# Mutations in a minibinder against a bacterial STAS/SEC14 domain-containing protein

The target is a STAS/SEC14 domain-containing protein from bacteria.

Target sequence: MEYTITPSVDGMCIILKVKGNITRKSALQMNLEAHALGRQLQIKRYYVDATEARNADNPLEDYDLAHSDMRQTEGIDKQALVAALISPDDHSHDFMETVSKNAGLHFKLFTDPDEAKRYLKETILG

Starting binder sequence: VREYREARRQIEAVVRRNAGTPEEAVEVLLDIYYAMVATGADDPAIEDAILDLLAEYGVNLARRPR

The two are predicted to dock like this:
């Protein structure tokens, strides 16, 4: 799995571009790095371009990532607002979206980049 | 058989990490199962093990056709 993490030009969000197979371990590592940058820059909104990536985990790994790793690991902003862009025919992330929502994480899938960016801009964070 | 036993072991570990009471264990198992149903996730060994563990807690769900 390869990824890049940069702030957006307008400073609204942290942009992640991900390529390859996403696993529980690699997802946590990537999120820790992204959240460290967000904390440094005081950014709580994340845009994840996953159009060249797939979720390679089984349901149990996804459940543990959402309910254990992301909720309990120091360095993870549990209130982060995340919009993930996926290919329209990529259903490999659907289970992760569901278990993340159930865990109280703000993780949502999009197939339209404009809708994803609008969601990040318009959603009110406390 | 071996796939089922591995799935059961993994699910029991997930329950142990996320539940301190039998009621919480049932909630964990149901959360995973219904997320699998809603998203169409298809892992027969995981599904069978979840349904068996739920039955051991007295929660009996109909099995999906394969």
């Amino acid at each position: 799995m390869e990824y890049t993490i940069t702030p957006s030009v307008d400073g609204m969000c942290i942009i992640l571009k991900v390529k390859g197979n996403i696993t529980r371990k690699s997802a946590l590592q990537m999120n820790l790095e992204a959240h460290a940058l967000g904390r440094q820059l005081q950014i709580k909104r994340y845009y994840v371009d996953a159009t060249e990536a797939r979720n390679a985990d089984n349901p149990l790994e996804d459940y543990d990532l959402a309910h254990s790793d992301m909720r309990q690991t120091e360095g993870i902003d549990k209130q982060a607002l995340v919009a993930a862009l996926i290919s329209p025919d990529d259903h490999s992330h659907d289970f992760m979206e569901t278990v993340s929502k159930n865990a109280g994480l703000h993780f949502k899938l999009f197939t339209d980049p404009d809708e994803a960016k609008r969601y990040l801009k318009e959603t009110i964070l406390g | 058989v071996r796939e089922y036993r591995e799935a059961r072991r993994q699910i029991e570990a997930v329950v142990r990490r996320n539940a301190g009471t039998p009621e919480e264990a049932v909630e964990v198992l149901l959360d995973i199962y219904y997320a699998m149903v809603a998203t169409g996730a298809d892992d027969p060994a995981i599904e069978d093990a979840i349904l068996d563990l739920l039955a051991e807690y007295g929660v009996n769900l109909a099995r999906r056709p394969r």

All structures and outcomes here come from computed predictions of the interface, not from measurement.

## 1. T39->M

Swapped into the starting design, T39->M severely impairs predicted binding. The binder's T39, on helix 2, rests against target D94 and F95, whereas the methionine variant cannot be placed reliably on the target. The site may have room for a short side chain but not a long one. The starting design remains the incumbent, the best design so far.

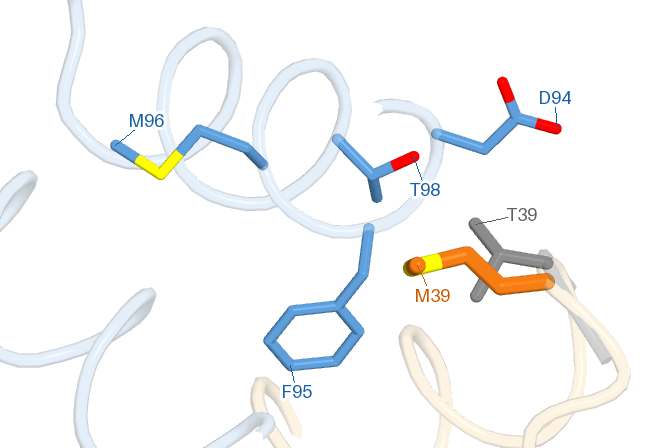
T39->M overlaid on the earlier design's pose, with the old side chain gray, the new one orange, and target D94, F95, M96 and T98 blue. Only one of the repeated predictions is pictured each time, with dashes for its possible hydrogen bonds; the description keeps to bonds found in a majority of the models.

## 2. M36->Q

With M36->Q, the binder is expected to bind far less tightly. M36, on binder helix 2, lies against the rings of target P59 and F95; with glutamine, no convincing complex emerges. The side chains are similar in length, so the likely fault is a polar amide in a nonpolar setting. Methionine stays.

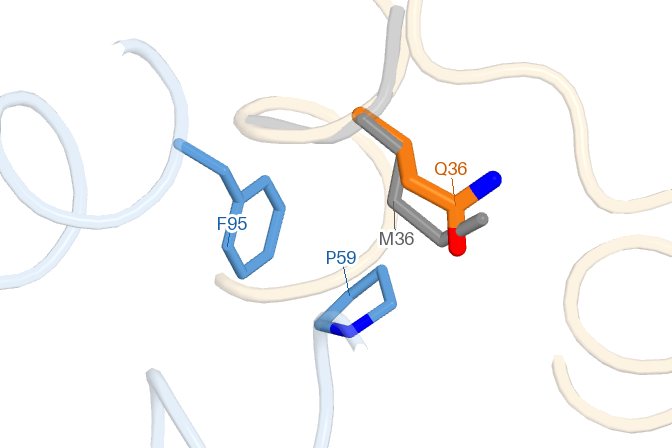
M36->Q beside target P59 and F95.

## 3. N18->L + I50->L

If N18->L + I50->L is introduced, predicted binding improves greatly. On binder helix 1, N18 only grazes target Y63, D64 and H67, while L18 settles against Y63, whose aromatic ring suits a nonpolar partner. Position 50, on binder helix 3, has no lasting target contact before or after.

Elsewhere, binder Q10 gains packing against target L60 and a hydrogen bond to target E61, and binder D31 gains a hydrogen bond to target Y63. The contacts point toward L18, but the mutations arrive together and neither can take sole credit. Both pass into the new incumbent.

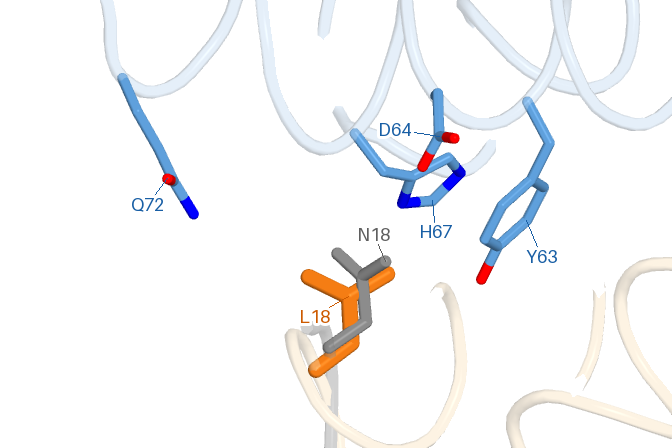
N18->L with target Y63, D64, H67 and Q72.

## 4. A35->Y

The predicted effect of A35->Y on binding is strongly detrimental. A35, on binder helix 2, touches target F95. Tyrosine also reaches target T98, V99 and N102, and hydrogen-bonds to N102. However, binder D31 loses its own bond to that residue, binder Q10 loses its bond to target E61, and binder I46 leaves target P59. The large ring probably wins its contacts by disturbing the surrounding fit, and it is not kept.

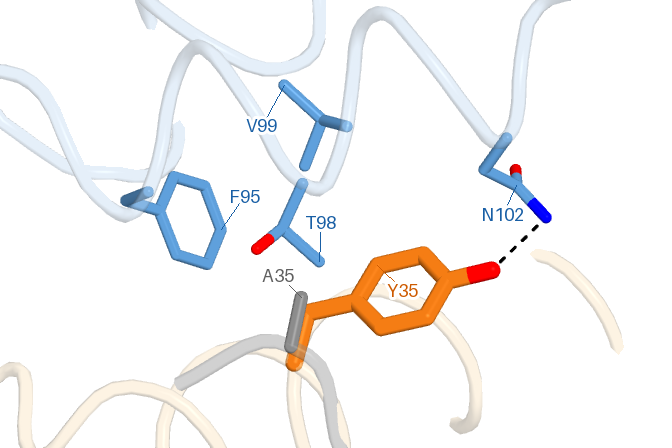
A35->Y among target F95, T98, V99 and N102.

## 5. I46->K

Placed in the incumbent, I46->K sharply impairs modelled binding. I46, on binder helix 3, nestles against target N58, P59 and L60, but the lysine variant finds no dependable binding arrangement. A charge is costly to strip of water, and this largely nonpolar patch probably offers little in return. Isoleucine is retained.

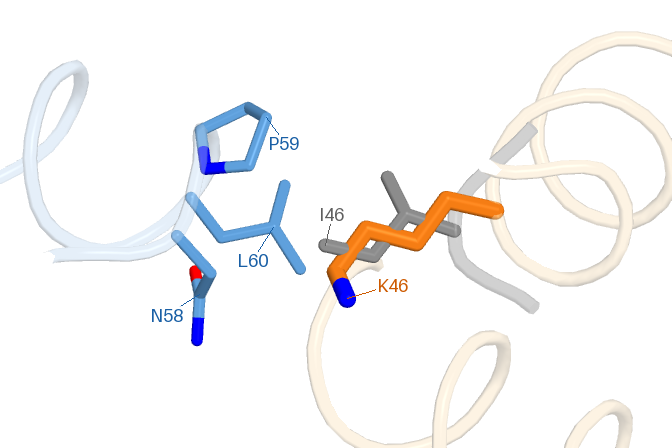
I46->K beside target N58, P59 and L60.

## 6. D31->P + M36->Q

With D31->P + M36->Q, the binder is expected to bind much more weakly. On binder helix 2, D31 leans on target Y63 and hydrogen-bonds to target Y63 and N102, while M36 covers target P59 and F95. The variant has no trustworthy docked structure. Proline cannot make those bonds and tends to break helices, but M36->Q is already very damaging alone in variant 2, so the proline's share is unknown. Neither mutation is kept.

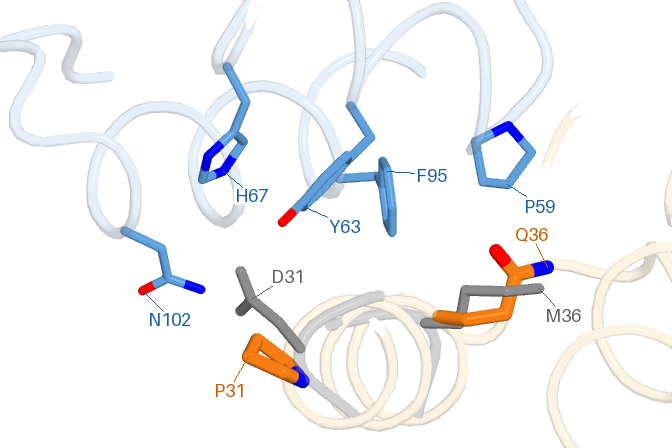
D31->P + M36->Q overlaid on the earlier design's pose, with target P59, Y63, H67, F95 and N102.

## 7. L18->I

If L18->I is introduced, binding is predicted to weaken. Either isomer at binder position 18 contacts target Y63, but with isoleucine, binder D31 loses its hydrogen bonds to target Y63 and N102, as does binder Q10 to target E61. Shape seems to matter as well as hydrophobicity: branching next to the backbone may shift how the helix meets the target. The incumbent keeps leucine.

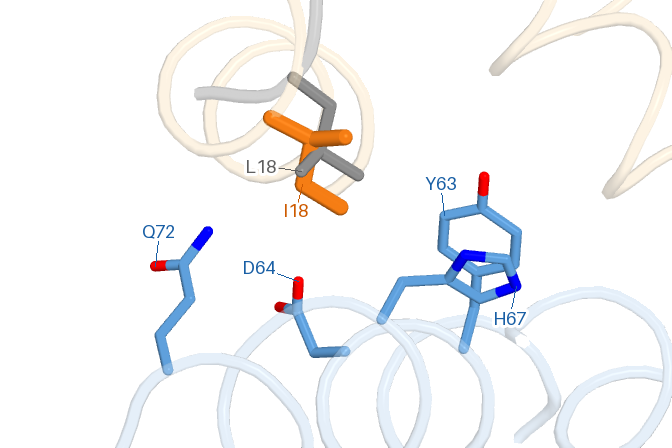
L18->I with target Y63, D64, H67 and Q72.

## 8. A45->D

The computed effect of A45->D on binding is essentially neutral. Position 45, on binder helix 3, makes no persistent target contact as either residue, which may be why a charge is tolerated. The hydrogen bond from binder Q10 to target E61 disappears at no evident cost, suggesting that it contributes little. The incumbent is unchanged.

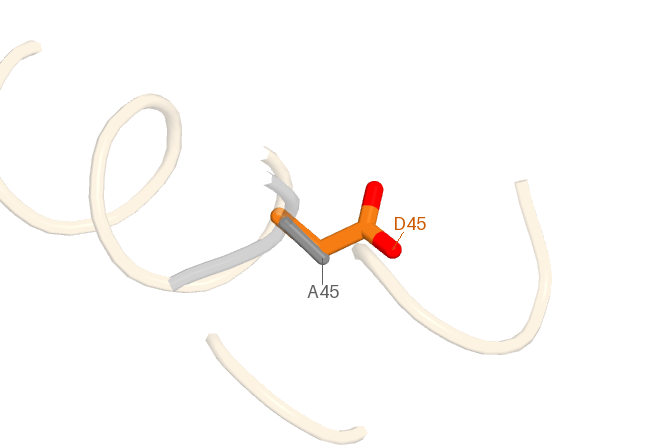
A45->D, with no target residue near enough to be drawn.

## 9. T39->I

Swapped into the incumbent, T39->I greatly impairs predicted binding. Like threonine, isoleucine sits against target D94 and F95. Binder L18 gains contact with target S68, while binder I46 loses target N58 and binder Q10 loses its bond to target E61. Isoleucine preserves threonine's branching but replaces its hydroxyl with a larger, nonpolar group, so either extra bulk or lost polarity beside the target's aspartate could be responsible. Threonine stays.

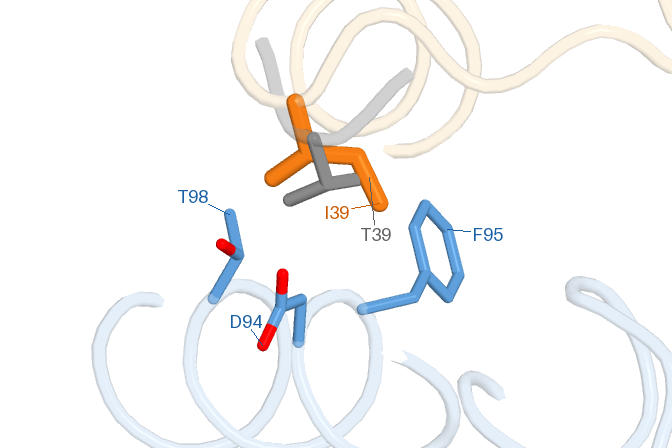
T39->I beside target D94, F95 and T98.

## 10. T39->K

With T39->K, the binder is expected to bind far less tightly. Lysine keeps the contacts with target D94 and F95 and adds target T98, while binder Q10 again loses its bond to target E61. Although the new charge is opposite to that of target D94, no salt bridge appears. The result fits a site that prefers a compact side chain, and the mutation is set aside.

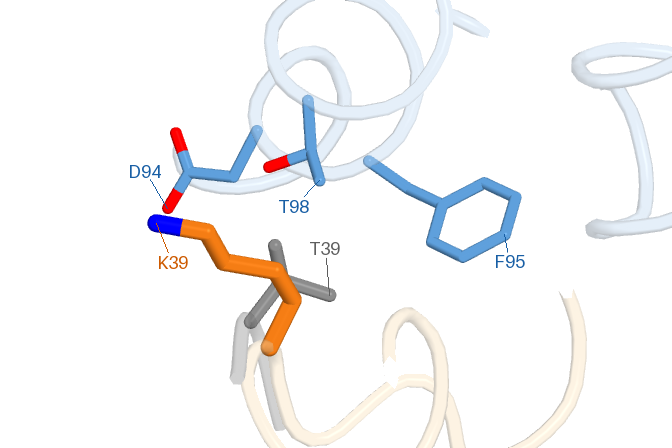
T39->K beside target D94, F95 and T98.

## 11. R17->I + M36->Y

If R17->I + M36->Y is introduced, predicted binding weakens drastically. R17, on binder helix 1, forms a salt bridge with target D64, though it also lies near the like charge of target R24. Isoleucine cannot form that bridge, and tyrosine may be too bulky where binder M36 fits against target P59 and F95. The variant's placement is too uncertain to show new contacts, and the effects cannot be separated. The incumbent stands.

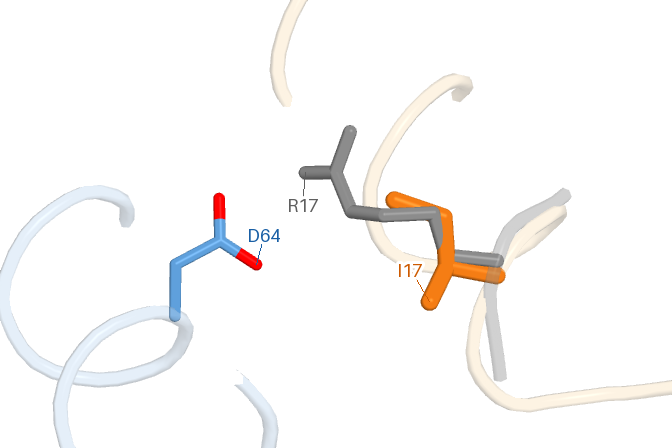
R17->I overlaid on the earlier design's pose, with target D64.

## 12. V1->S

The predicted effect of V1->S on binding is favorable. The binder's first residue lies in a loop and has no stable target contact as valine or serine. The only contact change is the loss of the hydrogen bond between binder Q10 and target E61, so the contacts do not explain the gain. This variant becomes the incumbent.

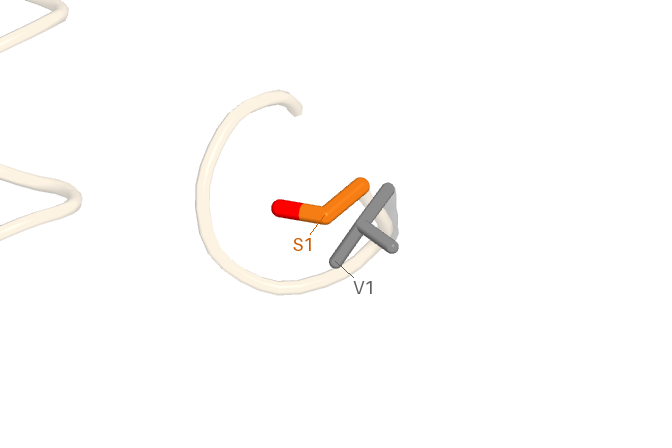
V1->S, with no target residue near enough to be drawn.

## 13. A41->E

Placed in the incumbent, A41->E leaves modelled binding about the same. A41, in a binder loop, just brushes target P59 and F95, and glutamate makes fuller contact with P59. Its carbon stem may supply a little packing while its charge stays in water, for no net benefit. The mutation is not carried forward.

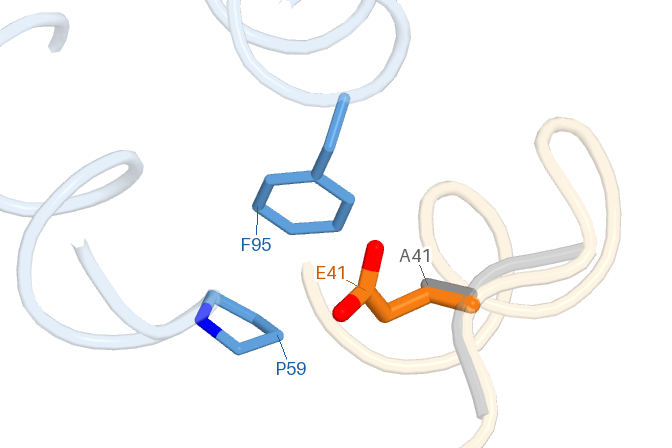
A41->E near target P59 and F95.

## 14. I46->T + A55->E

With I46->T + A55->E, the binder is expected to bind much less tightly. Binder I46 spans target N58, P59 and L60, whereas the smaller, more polar threonine reaches only L60, and binder D43 now meets target P59. Position 55, also on binder helix 3, has no sustained target contact in either form. Lost nonpolar packing at position 46 is the likelier cause, in line with variant 5, though it is not isolated here. Both mutations are dropped.

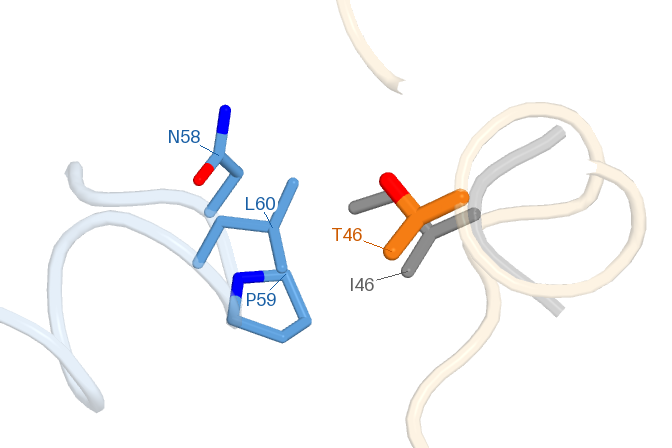
I46->T beside target N58, P59 and L60.

## 15. A35->S + M36->R

If A35->S + M36->R is introduced, computed binding falls steeply. Binder A35 and M36 together cover target F95, with M36 also on target P59, and the variant yields no reliable complex. A hydroxyl and a charged guanidinium group are probably poor partners for these nonpolar rings, although their separate costs are unknown. The incumbent is unchanged.

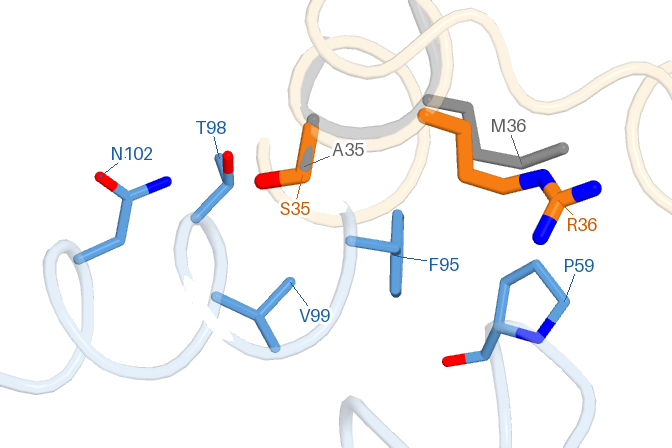
A35->S + M36->R overlaid on the earlier design's pose, with target P59, F95, T98, V99 and N102.

## 16. Q10->R + A35->Y

The predicted effect of Q10->R + A35->Y on binding is severely detrimental. In the incumbent, Q10 on helix 1 hydrogen-bonds to target N58 and lies against target L60, while binder A35 meets target F95. The variant cannot be docked with confidence. A35->Y is very harmful alone in variant 4 and may account for much of the loss, leaving the arginine's role unresolved. Neither is kept.

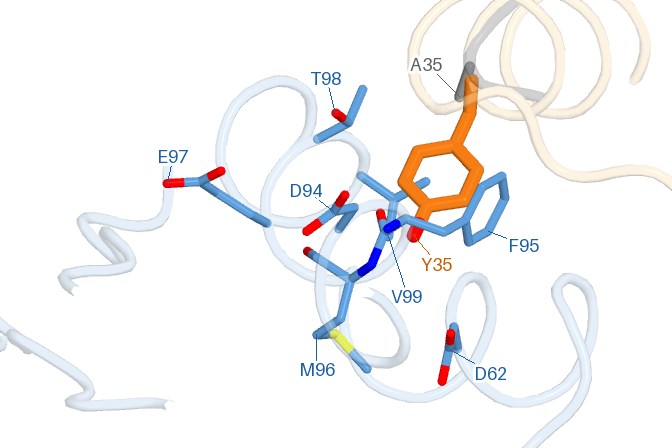
A35->Y overlaid on the earlier design's pose, with target residues including D94, F95, T98 and V99.

## 17. I11->A

Swapped into the incumbent, I11->A boosts predicted binding. Position 11, on binder helix 1, contacts target L60 both before and after. Binder Q10, I32 and I46 also gather around that leucine, so a smaller side chain may let it sit more comfortably, though the contacts alone do not establish this. A11 is carried into the new incumbent.

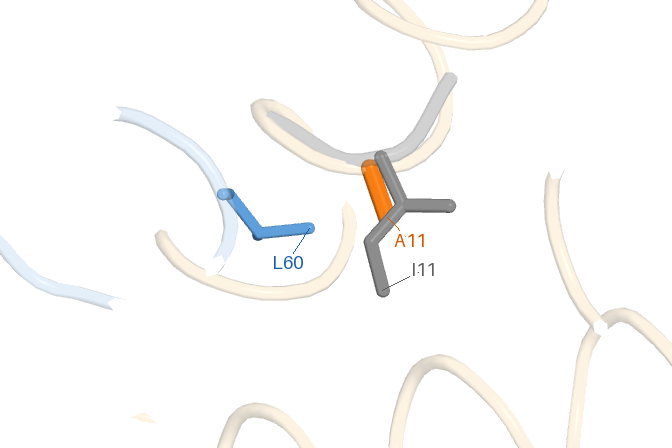
I11->A beside target L60.

## 18. T39->Y

With T39->Y, the binder is expected to bind far more weakly. In the current incumbent, T39 touches target D94, F95 and T98; tyrosine keeps D94 and F95 but loses T98. A hydroxyl at the end of a large ring appears to be no substitute for threonine's. Every replacement tried here is larger than threonine, making limited space the simplest inference. T39 stays.

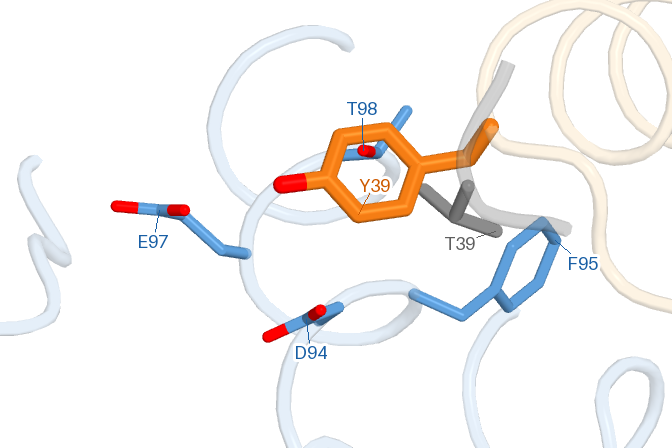
T39->Y with target D94, F95, E97 and T98.

## 19. V28->Y + A41->Y

If V28->Y + A41->Y is introduced, binding is predicted to weaken. On binder helix 2, Y28 contacts target Y63 just as valine does. In the binder loop, where A41 only skims target P59 and F95, Y41 presses against both and hydrogen-bonds to the backbone of target D57. These added contacts do not explain the decline, and neither mutation can be singled out. The incumbent stands.

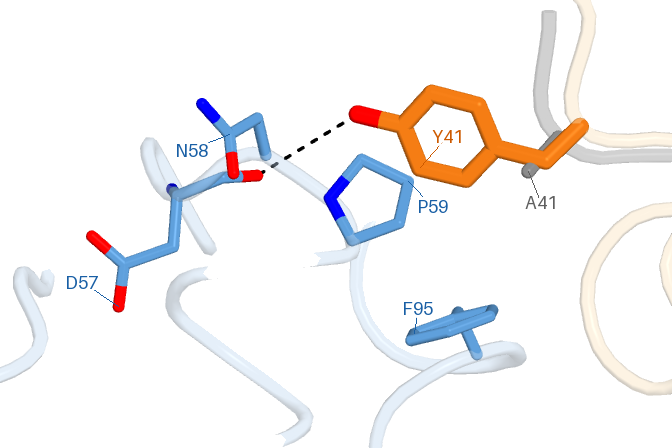
A41->Y with target D57, N58, P59 and F95.

## The resulting design and what the target wants

The best design overall carries V1->S + I11->A + N18->L + I50->L. It ranks far above the start in predicted binding, and its interface is modelled with confidence.

Final binder sequence: SREYREARRQAEAVVRRLAGTPEEAVEVLLDIYYAMVATGADDPAIEDALLDLLAEYGVNLARRPR

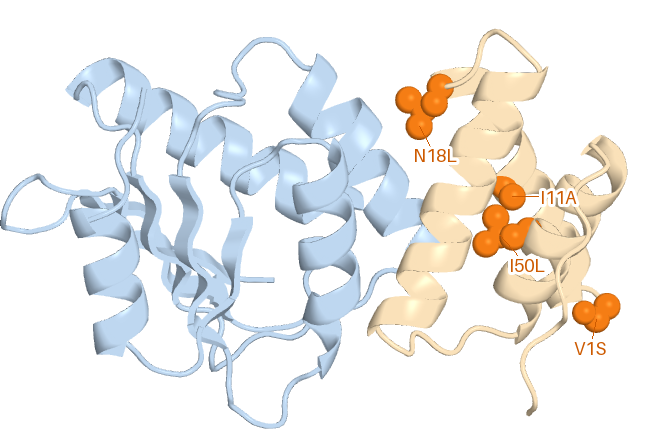
The final complex, with the target pale blue, the binder pale orange, and side chains that differ from the start shown as orange spheres.

The predictions favor a closely fitted, mostly nonpolar surface over target P59, L60, Y63 and F95. Around target P59 and L60, the binder supplies A11, V14, I32, M36 and I46. Alanine is preferred to isoleucine at position 11, while positions 36 and 46 appear to need sizeable nonpolar side chains. Target Y63 is met by binder V14, L18, V28 and I32, with leucine favored over isoleucine at position 18. Facing target F95 and its neighbors, the predictions favor compact binder residues: alanine at 35 and threonine at 39.

Polar contacts accompany this packing, from binder Q10 to target N58, binder R17 to target D64, and binder D31 to target Y63. They are reasonable to preserve, although none of these residues is mutated alone.

The predictions argue against polar or charged replacements at binder positions 36 and 46, and against added bulk at 35 and 39. A negative charge is tolerated at the peripheral positions 41 and 45 but brings no gain. On this target, they favor a side chain that fits its site over one that merely touches more residues.